Mutating a nanobody against Vairimorpha MAD1

The surface this nanobody covered on Vairimorpha MAD1, a spindle assembly checkpoint component, consisted of a strand and a neighboring helical stretch. All structures and binding changes here were computed, not observed.

Target: MTSPLASITTDFENLKEYFIKYKKYITGILGYKIDLKDDKIILSSLYSFDSEDLLIFNINKENLELVNNSFASQFNNEIQIYLIKGGSVPAFLSAVTLNLFNQKTFT

Starting nanobody: EVQLQASGGGLVQAGGSLRLSCAASRSIKGFKSMGWYRQAPGKQRELVASITRQGNTYYPDSVKGRFAISRDNAENTVYLQMNSLKPEDTAVYYCNTYTPGGRQFWGQGTQVTVSS

Numbering runs sequentially along each chain rather than by an antibody scheme. The nanobody's CDR2 lay along target residues N63 to N68, while all three CDRs approached target I84 to G87. Each variant was built on the baseline, the best design up to that point.

G55N was predicted to make the nanobody bind far better, and became the baseline. The CDR2 glycine had only grazed target N63 and L64. Asparagine rested against N63 and formed a backbone-to-backbone hydrogen bond with L64, while binder N56 lost its hold on L64 and binder Y98 reached target I84. Replacing a flexible glycine may have steadied the loop against the strand.

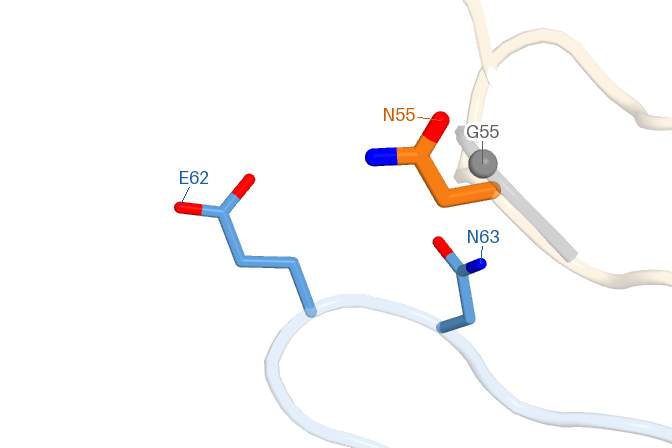
G55N near target E62 and N63, with the old side chain gray, the new one orange and target residues blue. In every panel, a dashed line is a polar contact in that particular model; the description keeps to bonds found in a majority of the models.

S33W made for a far worse predicted binder. The CDR1 serine had hydrogen-bonded to the backbone of target I84, whereas the variant could not be placed reliably. Tryptophan lacks the hydroxyl and was probably too bulky here.

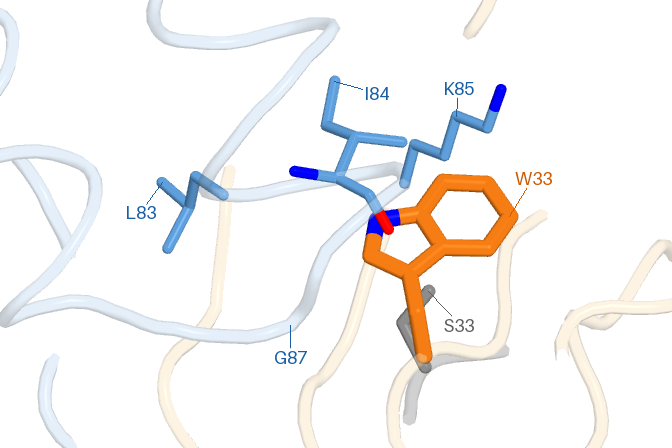
S33W laid onto the baseline's pose, near target I84, K85 and G87.

Y58F/Y98W was about neutral for computed binding and was not kept. In CDR2, F58 retained target L66, N68 and I79 but lost I84 and the tyrosine's hydrogen bond to N68. In CDR3, W98 retained K85 but lost I84. Both positions apparently tolerated another aromatic ring, though opposing effects could have cancelled.

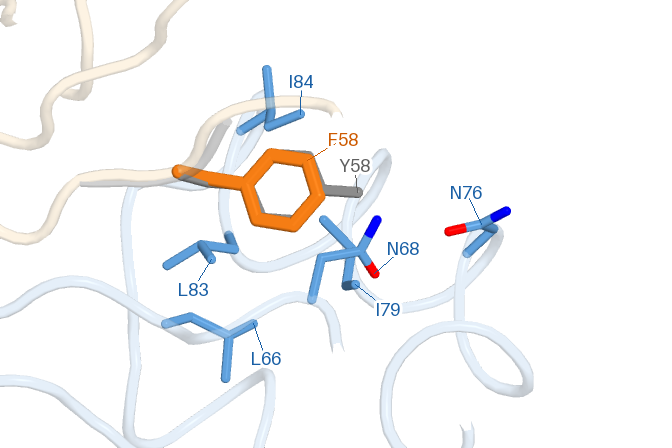
Y58F among target L66, N68, I79 and I84.

Y59G/Y98F/G102S lost to the baseline on predicted affinity. Binder Y59 had leaned on target E65, while glycine only brushed N68. F98 kept I84 and K85, S102 lost a marginal touch on K85, and binder Y58 gained L83. Removing the ring at 59 seemed the likeliest cost, but was not isolated.

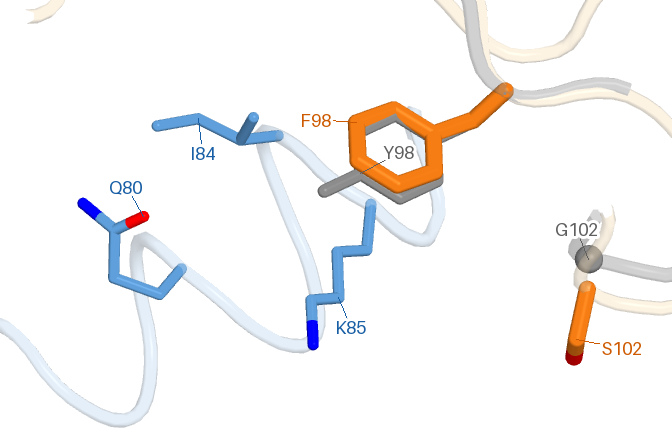
Y98F and G102S near target Q80, I84 and K85.

Carrying K32T/T52L/N56Y, the nanobody was severely impaired in modelled binding. The original residues had touched target G86, G87 and V89, respectively. Larger side chains at 52 and 56 may have crowded that turn, but there was no dependable pose to check.

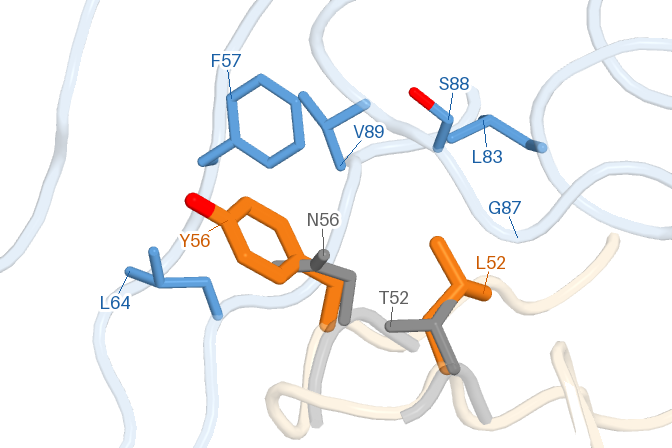
T52L and N56Y near target F57, L64, G87 and V89.

S33T/N55G was expected to make it bind far worse, and no convincing complex emerged. Restoring glycine undid the earlier gain beside target L64. Since the starting design had docked with G55, threonine's extra methyl may also have disturbed the hydrogen bond to I84.

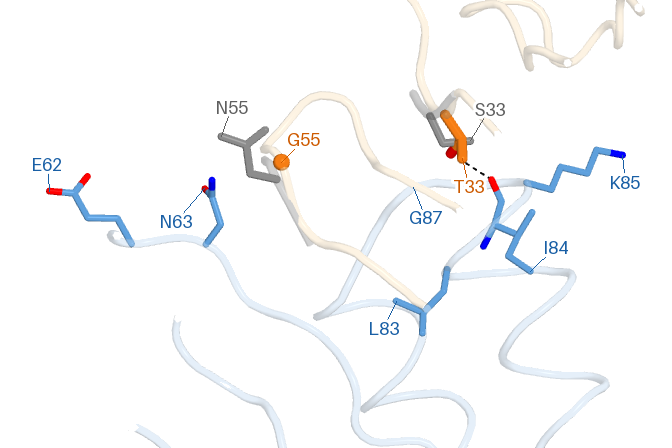
S33T and N55G with target N63, I84 and nearby residues.

K32S/S50T/Y58A made for a much weaker predicted binder, with no trustworthy placement. Binder K32 had touched target G86, and S50 had skimmed I84. Alanine removed a ring spanning L66, N68, I79 and I84, plausibly the largest of the losses.

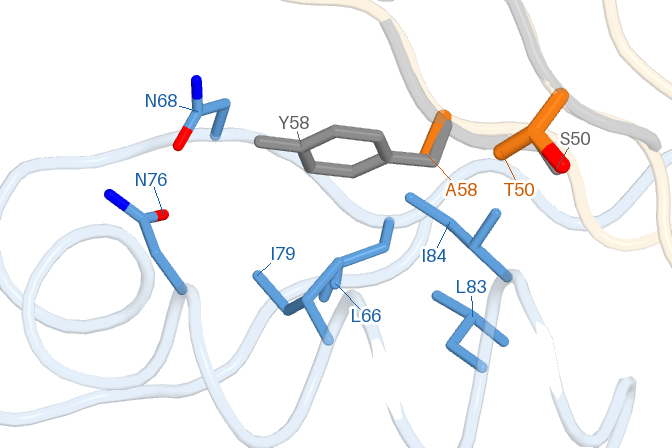
Y58A and S50T laid onto the baseline's pose, near target L66, I79 and I84.

K32R/Y58F/P100E was favorable for predicted binding, and all three mutations entered the baseline. R32 met target G86 as lysine had. F58 again kept L66, N68 and I79 while giving up I84 and the hydrogen bond. CDR3 position 100 had no lasting target contact before or after. These contacts did not explain the gain.

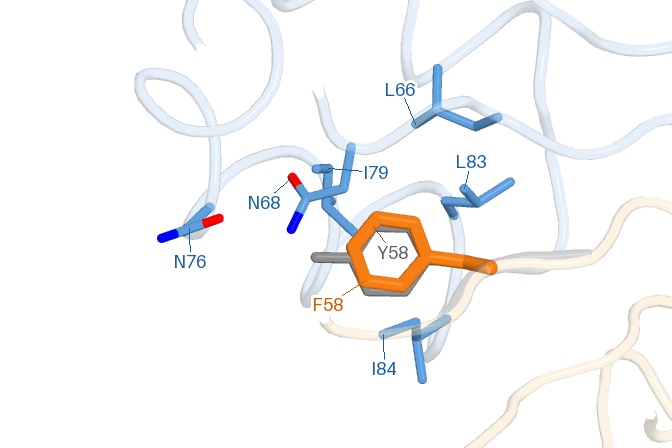
Y58F beside target L66, N68 and I79.

S50D/F58Y/Y98H lost heavily on computed affinity, leaving the pose uncertain. Tyrosine had been tolerated at 58 before, so suspicion fell on the others. Aspartate put a charge beside hydrophobic target I84, and histidine offered I84 and K85 a smaller, more polar ring.

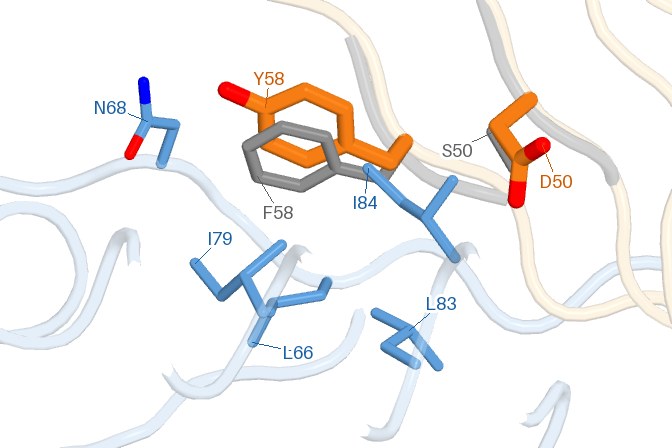
F58Y and S50D laid onto the baseline's pose, near target L66, L83 and I84.

With T57W/F58Y, modelled binding was badly impaired and the nanobody had no settled position. Binder T57 had touched target N63 and paired its backbone with L64 and L66. Threonine suits strands, and tryptophan may have disrupted that pairing, a likelier cause than the returning tyrosine.

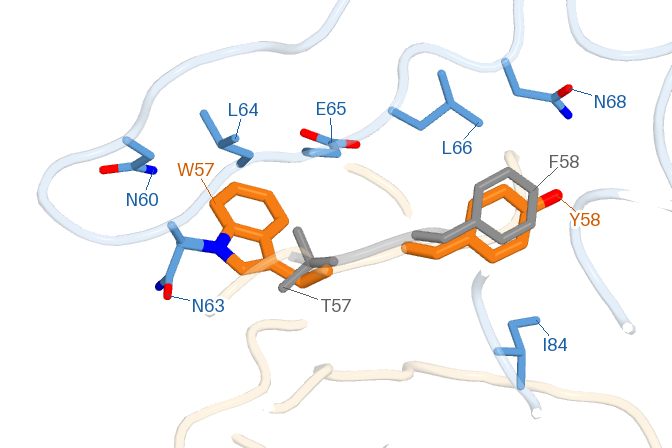
T57W and F58Y along target N63, L64, E65 and L66.

S33G/F58W was predicted to make it bind far worse, again without a reliable pose. Glycine removed the hydroxyl at target I84, and tryptophan may have overfilled the space by L66 and I79. Either could have been responsible.

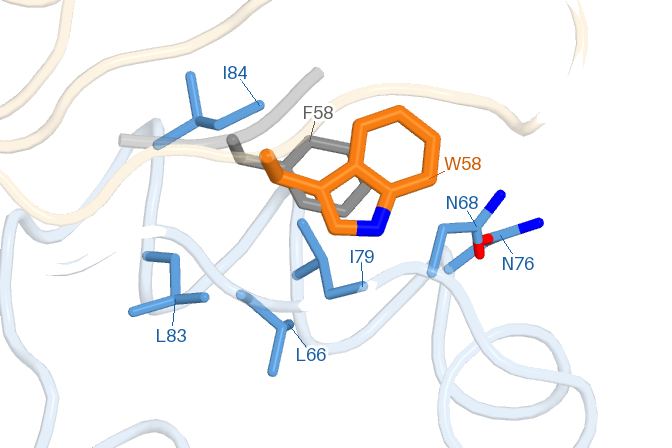
F58W among target L66, N68, I79 and I84.

S50D/T52S/G102L made for a far poorer computed binder whose contacts could not be read. Aspartate was again introduced near target I84, serine removed a methyl near G87, and leucine added bulk near K85. A second setback with D50 suggested, without proving, that charge was unwelcome there.

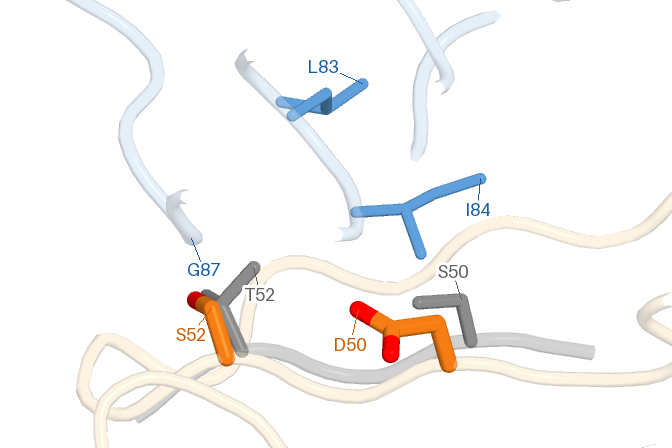
T52S and S50D near target L83, I84 and G87.

N56V/Q104E was favorable for modelled binding, and both mutations joined the baseline. Binder N56 had touched only target V89, whereas valine nestled against F57, L64 and V89. CDR3 position 104 made no consistent contact either way. A better fit to this hydrophobic cluster was the natural explanation, although valine was never tested alone.

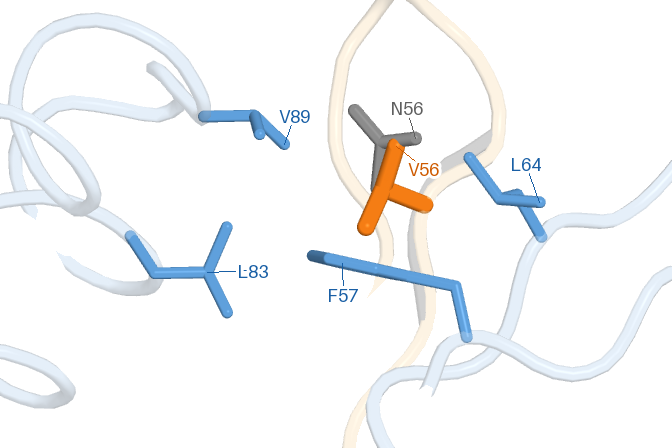
N56V among target F57, L64, L83 and V89.

S50T/Y59H/Y98D lost to the baseline by a wide margin on predicted affinity. T50 still met target I84, and H59 hydrogen-bonded to E65 where tyrosine had rested on it. D98 lost I84 but formed a salt bridge with K85, as did binder E104. Exposed salt bridges often yield little, and these apparently could not replace the aromatic contacts.

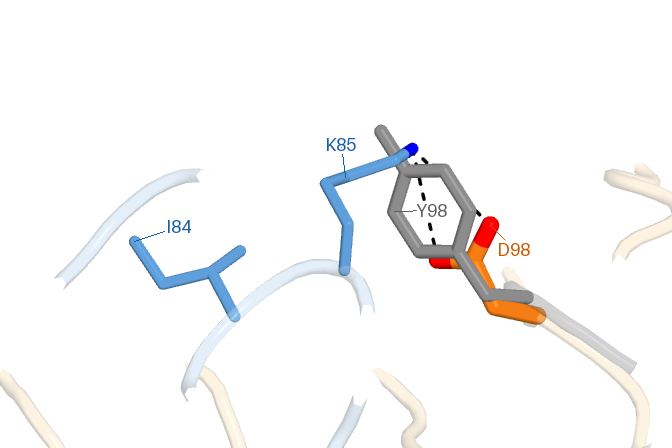
Y98D beside target I84 and K85.

Carrying N55Y, the nanobody was essentially unchanged in computed binding, so N55 stayed. Tyrosine lost the contact with target N63 but kept the backbone hydrogen bond to L64. This suggested that backbone geometry mattered more here than the particular side chain.

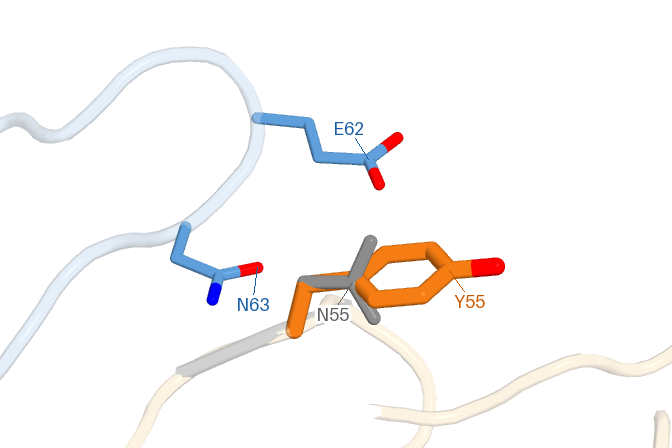
N55Y near target E62 and N63.

Q54P/Y98A was predicted to make it bind far worse. Proline lost the CDR2 glutamine's faint touch on target G87. Alanine lost I84 and hardly reached K85, and a new hydrogen bond from binder T57 to the L64 backbone did not compensate. The missing ring probably hurt, though proline could also have strained CDR2.

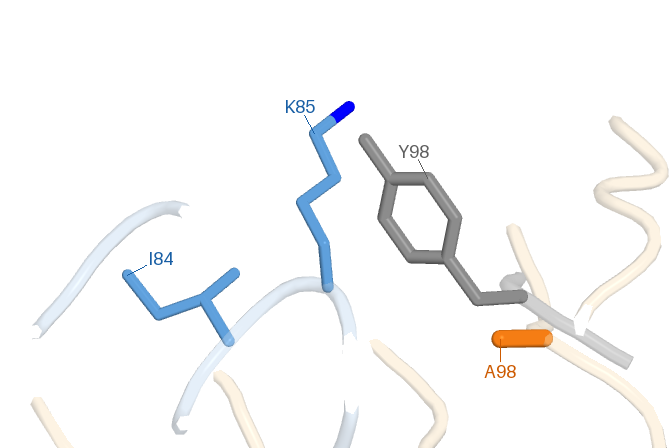
Y98A beside target I84 and K85.

The best design overall carried K32R/G55N/N56V/Y58F/P100E/Q104E. It had a confidently modelled interface and was predicted to bind far better than the start.

Final nanobody: EVQLQASGGGLVQAGGSLRLSCAASRSIKGFRSMGWYRQAPGKQRELVASITRQNVTFYPDSVKGRFAISRDNAENTVYLQMNSLKPEDTAVYYCNTYTEGGREFWGQGTQVTVSS

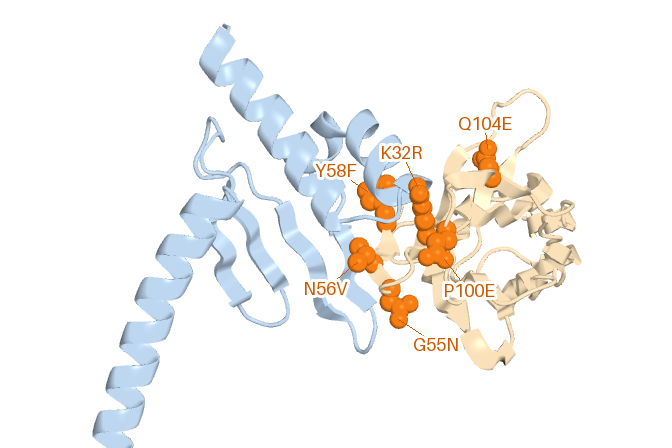
The final complex, target pale blue and binder pale orange, with side chains that differ from the start as orange spheres.

For this target, the predictions favored a CDR2 paired backbone to backbone with target L64 and L66, using asparagine or tyrosine rather than glycine at binder 55 and threonine at 57. They favored valine at 56 against target F57, L64 and V89, phenylalanine or tyrosine at 58 over L66 and I79, and tyrosine at 59 against E65. Around target I84 to G87, they favored serines at binder 33 and 50, threonine at 52, arginine or lysine at 32, and a large aromatic at 98.

The clearest thing to avoid was tryptophan at 33. On evidence from combined mutations only, the predictions also disfavored other replacements of S33, aspartate at 50, tryptophan at 57 or 58, and trading the rings at 58, 59 or 98 for small or charged side chains.